Biochemist: The target is a DUF5082 domain-containing protein from Streptococcus: MAKSETTIALENELAALEKKIEALKAASSALEGVSTNVPTTKDDMESLHVAGQKYDEEYDKEQDDIKNSSNKYVSVKTSTQEVINEQITALALDLFETNMALFQSRAQDRLAEIEAAKNAKK

The starting minibinder is: DRSSRSFRRRVRFRRRFLNRMLPRTKKDRRMRRLIRKAKRYVNRYSSRLGSDEQILDELEDAVENQAKSMALFFNFDDEELAEFLEAAEEE

Modelled complex:
Amino acid sequence: MAKSETTIALENELAALEKKIEALKAASSALEGVSTNVPTTKDDMESLHVAGQKYDEEYDKEQDDIKNSSNKYVSVKTSTQEVINEQITALALDLFETNMALFQSRAQDRLAEIEAAKNAKK
Amino acid sequence: DRSSRSFRRRVRFRRRFLNRMLPRTKKDRRMRRLIRKAKRYVNRYSSRLGSDEQILDELEDAVENQAKSMALFFNFDDEELAEFLEAAEEE
């Protein structure tokens, strides 16, 4: 039995879609492994409170800067993960459609094979 | 015959699976259209190909691949997917 050109093209398209989905899953897994927690120096700095009021103000500003940086990292990570998930969802629809077309094409190829076998017996 | 009964059972399973997924696609017109198209294809080919062994194997593969695609779309874990497939098979 010979595969139709349509079936071969669909098989190649399916493989390409699967490869893209796997790459996006790998990117998402790597992103989840990136820590967004920024360590605070709060415990280390508390032993220095005796140094005076000016030092307390610098300590508080430094903690606010650390917190703002941490919030920015969390926002970027979350936004990036949402983009990746949207791409995976769109590719999942393409994969569903491509699988459906491939089944149809393989069934048509098999029907052609059956008809050829019937005609050959005449 | 045994192959024809197996084929009809696989067709019913695919149709039931698609019917269970259709309400979950209420907000997604493309996925809803694709599921309805898949149901029409299953019906069309079930009447033309009978119990041909190659088509039975390909239908089984297509069902599995479509289930994987739906799992990606709905973010099912492996347990949720297996549960869906088992429930649809039992009738």

Structural biologist: All structures and effects on binding described here are computer predictions, not laboratory measurements.

Biochemist: What happens with Tyr45 to Glu, Leu59 to Arg and Asn65 to Lys in the binder?

Structural biologist: This variant underperforms the starting design in silico. Originally, Tyr45 in helix 2 lies against the target's Phe103, Gln104 and Ala107, while Leu59 and Asn65 in helix 3 meet its Phe103 and Asn99, respectively. The variant has no reliable placement, perhaps because charges suit this largely nonpolar patch poorly.

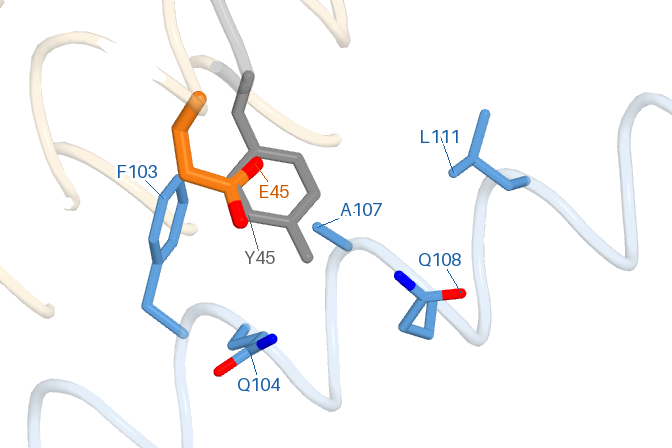
Tyr45 to Glu near target Phe103, Gln104 and Ala107, with the old side chain gray, the new one orange and target residues blue. Only one of the repeated predictions is pictured each time, with dashes for its possible hydrogen bonds; some don't hold up in repeat predictions, and the text doesn't count them.

Biochemist: And Phe73 to Tyr, in helix 3?

Structural biologist: It is expected to help, and becomes the current lead. Both rings touch the target's Thr89 and Leu93, so the contacts don't explain the hydroxyl's benefit.

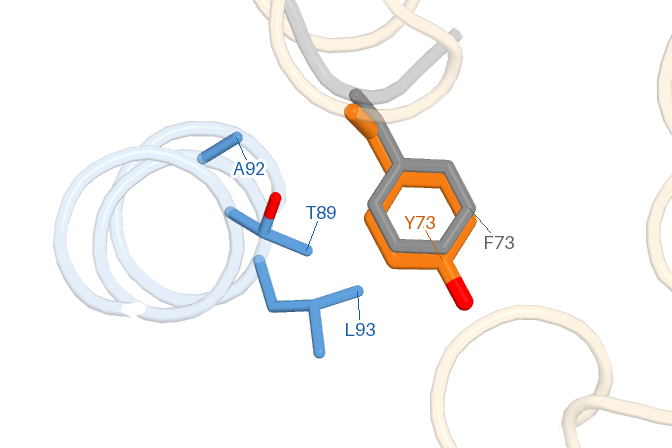
Phe73 to Tyr beside target Thr89, Ala92 and Leu93.

Biochemist: What about Leu34 to Phe with Tyr73 to Phe?

Structural biologist: The pair is expected to hurt badly. Leu34, in helix 2, normally rests against the target's Phe96, Glu97 and Met100, but now no convincing complex emerges. The starting design also has Phe73, so I suspect the bulkier ring at 34 fits poorly.

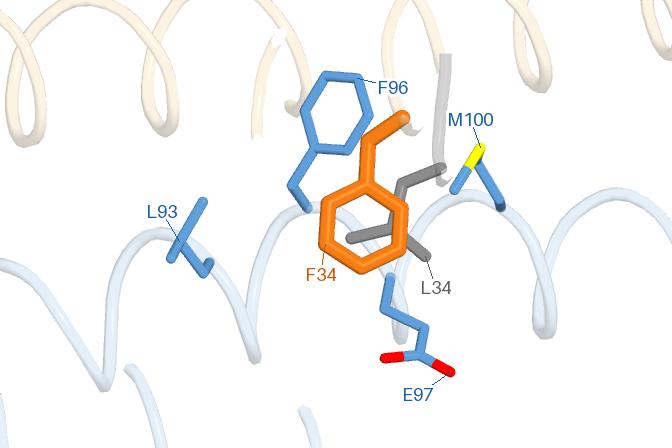
Leu34 to Phe near target Phe96, Glu97 and Met100.

Biochemist: How do Ile55 to Met and Ala62 to Phe fare?

Structural biologist: They outperform the current lead by a wide margin in silico, and both helix 3 mutations are kept. Met55 retains the target's Ala107 and Arg110 and also reaches its Phe103. Where Ala62 meets only Phe103, the new ring covers the target's Asn99 and Met100 too. Larger nonpolar side chains probably fill spare room here, though neither can be credited separately.

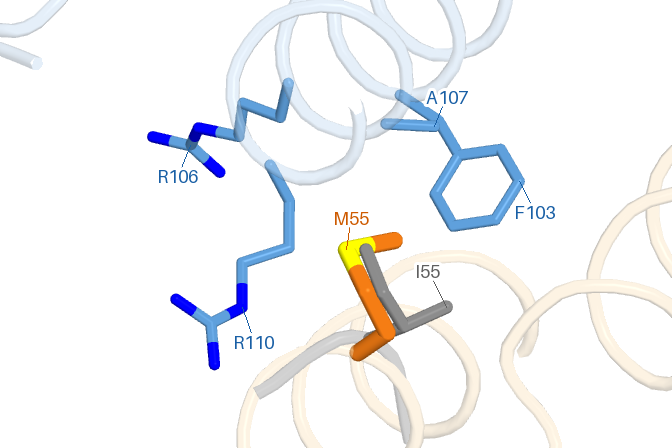
Ile55 to Met beside target Phe103, Ala107 and Arg110.

Biochemist: And Tyr41 to Leu, Gln54 to Val and Glu64 to Leu?

Structural biologist: Together they are expected to help, so all three join the current lead. In helix 2, Leu41 still touches the target's Met100, Phe103 and Gln104, without tyrosine's hydrogen bond to Gln104. In helix 3, Val54 keeps contact with target Arg110, while neither residue at 64 engages the target consistently. The binder's Ala38 gains contacts with target Phe96 and Met100, suggesting a closer fit.

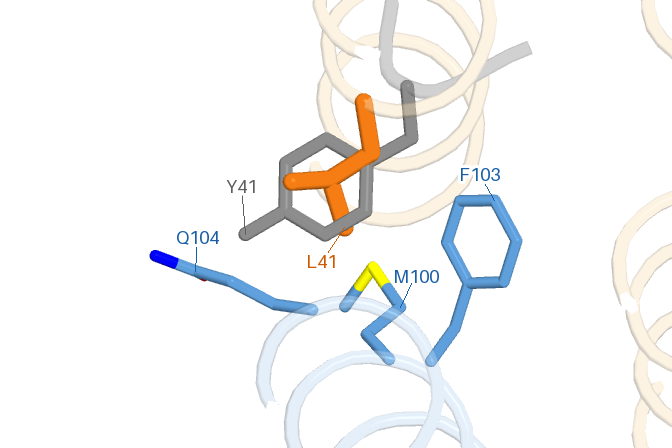
Tyr41 to Leu beside target Met100, Phe103 and Gln104.

Biochemist: What does Leu49 to Phe do?

Structural biologist: It performs about the same in silico and is not adopted. This helix 2 position trades the target's Leu111 for its Phe103, plausibly an even exchange of hydrophobic contacts.

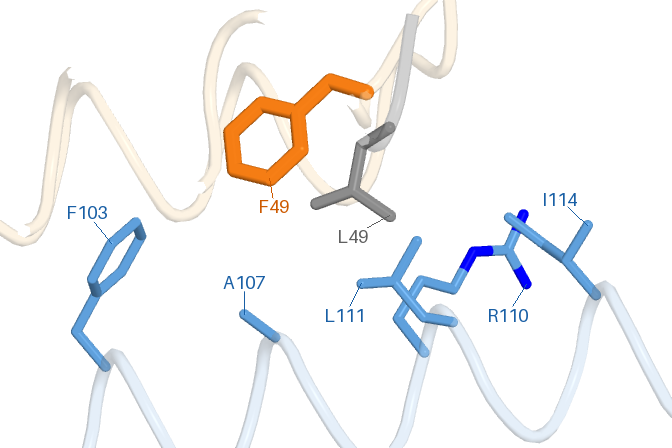
Leu49 to Phe with target Phe103, Ala107 and Leu111.

Biochemist: What about Arg30 to Glu, Leu41 to Tyr and Met55 to Ser?

Structural biologist: That variant underperforms severely in silico. Glu30, in helix 2, still touches the target's Leu93 but puts a negative charge near its Glu97. Little Ser55 loses target Phe103 and Ala107 and only grazes Arg110. Repulsion and lost packing probably both matter, even though Tyr41 regains its hydrogen bond.

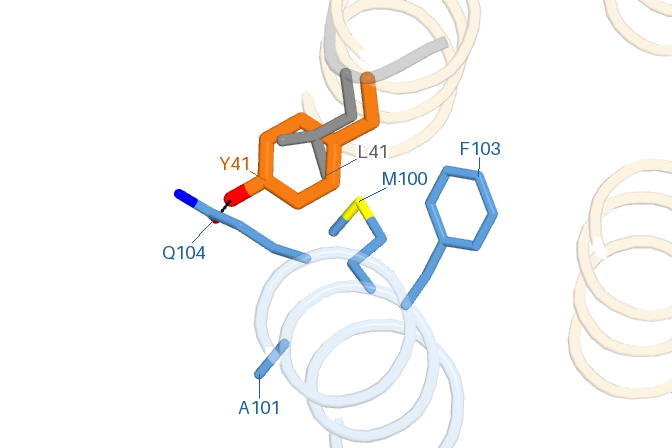
Leu41 to Tyr near target Met100, Phe103 and Gln104.

Biochemist: And Ile35 to Val, in helix 2?

Structural biologist: No real change is expected, so Ile35 stays. Both side chains reach the target's Phe96, suggesting the extra methyl group is dispensable.

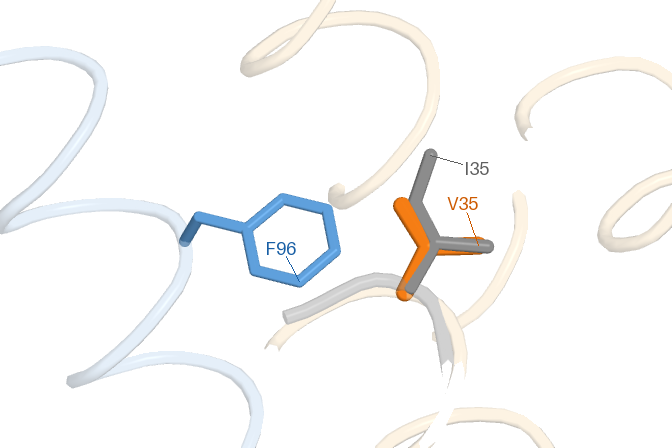
Ile35 to Val beside target Phe96.

Biochemist: How about Ala38 to Val, Leu41 to Lys and Tyr73 to Phe?

Structural biologist: These are expected to hurt. Val38 keeps alanine's partners, the target's Phe96 and Met100. Lys41 hydrogen-bonds to target Gln104 but brings a charge beside nonpolar Met100 and Phe103. Phe73 lacks the contact with target Ala92 that tyrosine makes in the current lead, and undoing that earlier gain probably contributes.

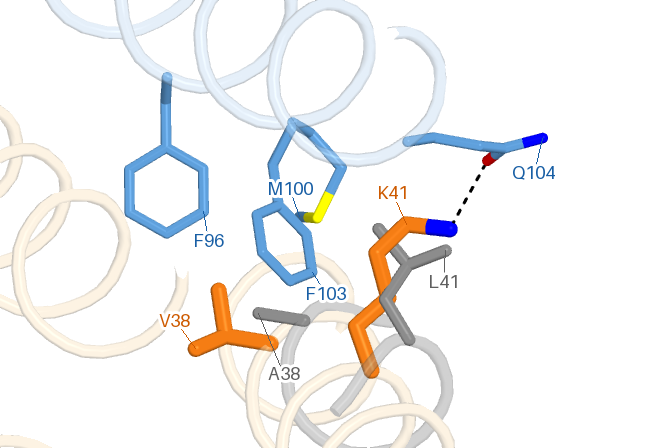
Leu41 to Lys and Ala38 to Val near target Phe96, Met100, Phe103 and Gln104.

Biochemist: What comes of Arg30 to Tyr, Leu49 to Tyr and Val54 to Ala?

Structural biologist: In silico, they greatly underperform the current lead. Tyr30 keeps the target's Leu93, and Tyr49 reaches its Ile114 as well as Leu111. However, Ala54 lets go of target Arg110, and the binder's Tyr45 and Met55 lose contacts. Those losses may outweigh the added reach.

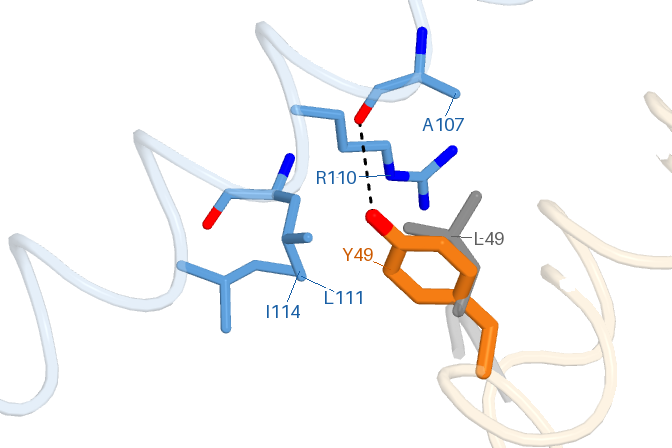
Leu49 to Tyr near target Arg110, Leu111 and Ile114.

Biochemist: And Gln66 to Asn, in helix 3?

Structural biologist: This mutation is expected to hurt. Gln66 hydrogen-bonds to the target's Asn99 and the backbone of its Phe96. Asparagine still touches Phe96 but makes neither bond, so its shorter amide may be poorly placed.

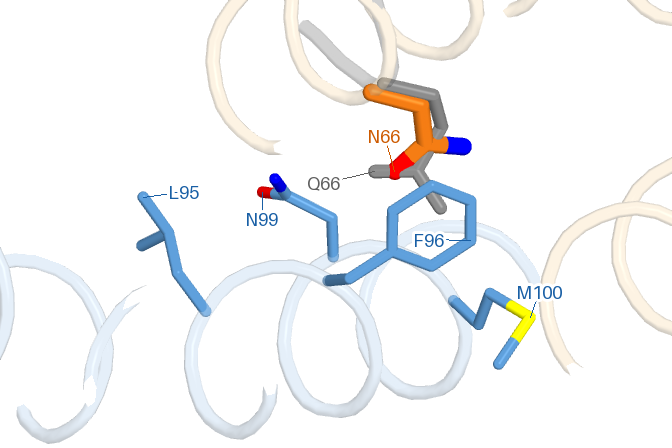
Gln66 to Asn beside target Phe96 and Asn99.

Biochemist: What does Phe62 to Leu do?

Structural biologist: It underperforms in silico. Leucine keeps the target's Asn99 and Phe103 but misses Met100, and the binder's Tyr45 and Leu59 also lose Phe103. A broad ring seems to support the surrounding packing better.

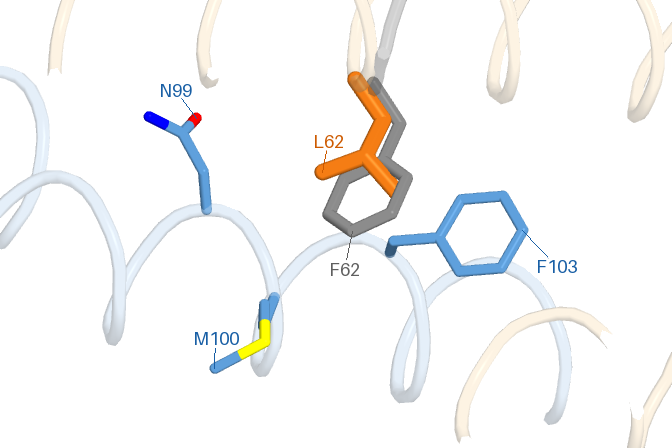
Phe62 to Leu beside target Asn99, Met100 and Phe103.

Biochemist: How do Lys37 to Gly, Leu41 to Lys and Ser69 to Asp fare?

Structural biologist: The combination is expected to hurt. Gly37 gives up most of lysine's contact with target Met100 and may loosen helix 2, while Lys41 again places charge by nonpolar residues. In helix 3, Asp69 goes beyond serine's simple contact with target Phe96, hydrogen-bonding to its backbone and to Asn99, but the binder's Gln66 loses its own bond to Asn99. I can't single out one cause.

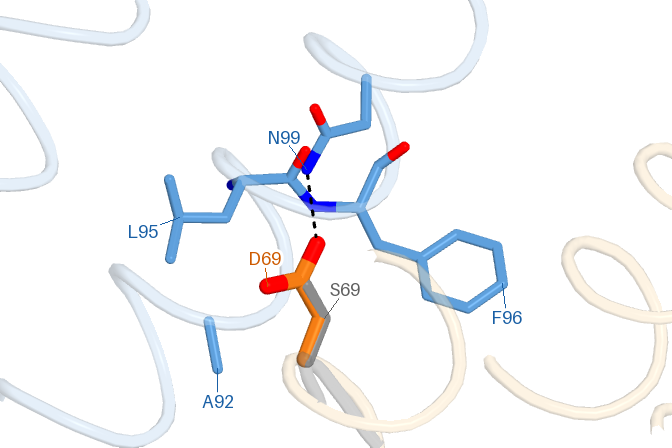
Ser69 to Asp near target Leu95, Phe96 and Asn99.

Biochemist: And Arg48 to Gln, Leu59 to Ala and Phe62 to Tyr?

Structural biologist: They roughly match the current lead in silico and are left out. Position 48, in helix 2, still meets the target's Leu111, and position 59 its Phe103. Tyr62 keeps all of phenylalanine's partners, suggesting either ring can serve.

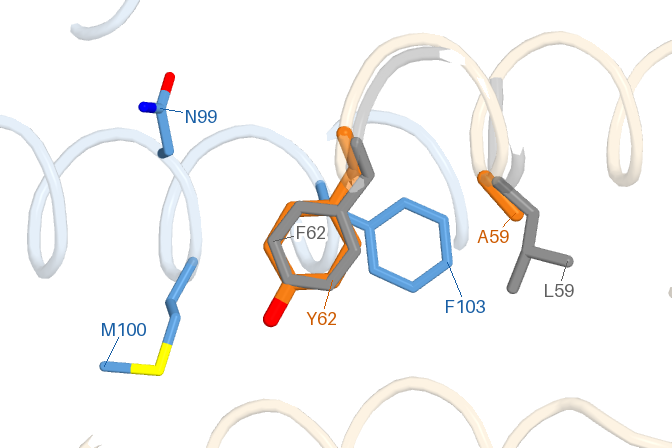
Phe62 to Tyr and Leu59 to Ala beside target Asn99, Met100 and Phe103.

Biochemist: What about Ile35 to Leu, Leu41 to Tyr and Ser69 to His?

Structural biologist: The expected effect is neutral, so the current lead stands. Leu35 largely withdraws from the target's Phe96, Tyr41 restores the hydrogen bond to its Gln104, and His69 adds its Leu95 and Asn99. Gains and losses may cancel.

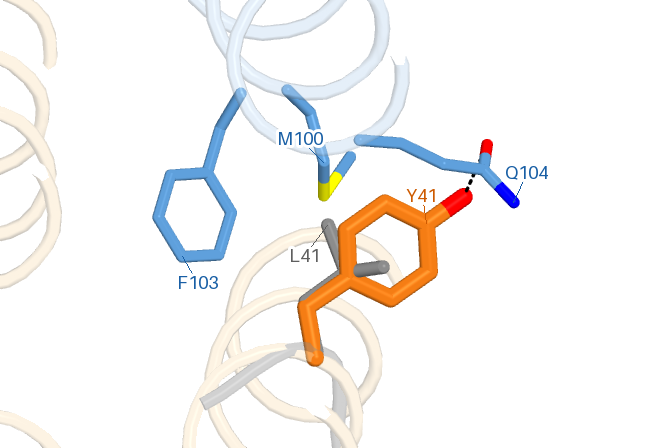
Leu41 to Tyr with target Met100, Phe103 and Gln104.

Biochemist: And Leu41 to Phe?

Structural biologist: It comes out about level in silico, and Leu41 stays. The ring meets the same target residues, Met100, Phe103 and Gln104, while the binder's Leu34 and Ala38 lose Met100. Extra bulk apparently buys nothing here.

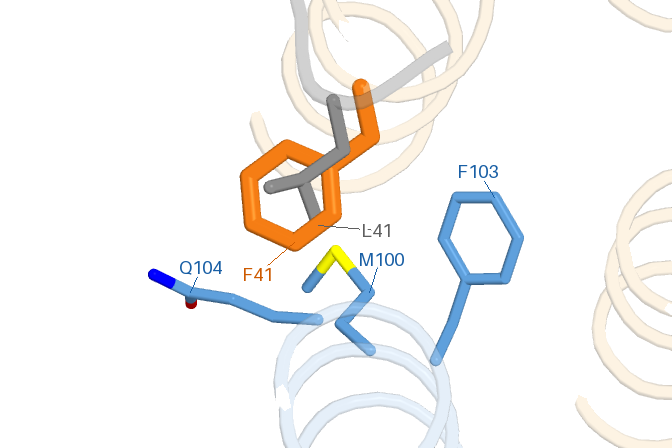
Leu41 to Phe beside target Met100, Phe103 and Gln104.

Biochemist: What happens with Leu49 to Phe, Leu59 to Ile and Gln66 to Ser?

Structural biologist: This variant outperforms the current lead in silico and replaces it. Where Leu49 touches only the target's Leu111, Phe49 also spans its Ala107, Arg110 and Ile114. Ile59 keeps target Phe103, and Ser66 stays against target Phe96 without glutamine's hydrogen bonds, so those bonds appear dispensable in this setting. Since Phe49 alone makes little difference, the gain probably depends on its companions.

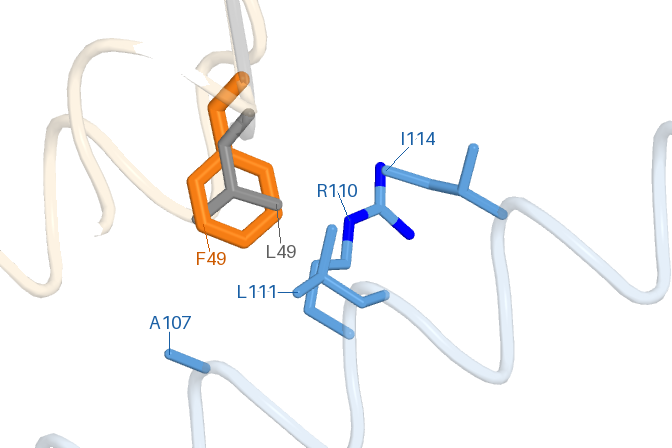
Leu49 to Phe beside target Ala107, Arg110, Leu111 and Ile114.

Biochemist: Which design is best overall?

Structural biologist: That one, which far outperforms the starting design in silico. It carries Leu41, Phe49, Val54, Met55, Ile59, Phe62, Leu64, Ser66 and Tyr73: DRSSRSFRRRVRFRRRFLNRMLPRTKKDRRMRRLIRKAKRLVNRYSSRFGSDEVMLDEIEDFVLNSAKSMALYFNFDDEELAEFLEAAEEE

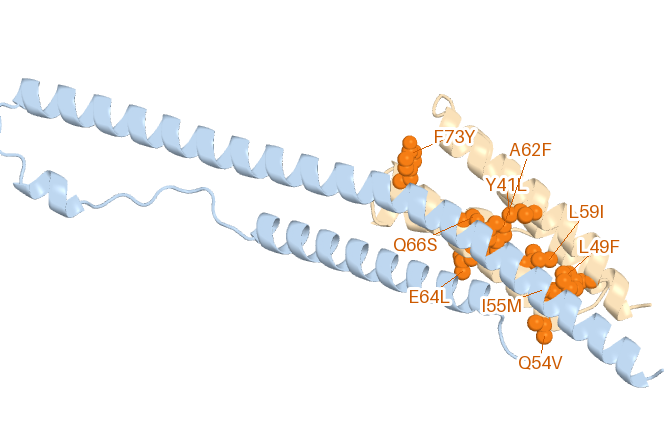
The whole final complex, with the target pale blue, the binder pale orange and side chains that differ from the start as orange spheres.

Biochemist: So what does this target want from a binder?

Structural biologist: The predictions favor two helices laying mostly nonpolar side chains along the target's helical face. Binder positions 31, 34, 35 and 38 gather around target Phe96. The target's Phe103 is surrounded by an aromatic ring at 62, a long nonpolar chain at 55, leucine or an aromatic at 41, and Tyr45 and Ile59. At the ends of the interface, Tyr73 covers target Thr89, Ala92 and Leu93, and Phe49 reaches target Leu111 and Ile114. The binder's acidic Asp52 and Glu58 form salt bridges with target Arg110 and Arg106, respectively.

Single mutations argue against leucine at 62 and asparagine at 66. Less certainly, because they come in combinations, the predictions disfavor charges at 41, 45 and 59, an acid at 30 near target Glu97, a ring at 34, and very small side chains at 37, 54 and 55.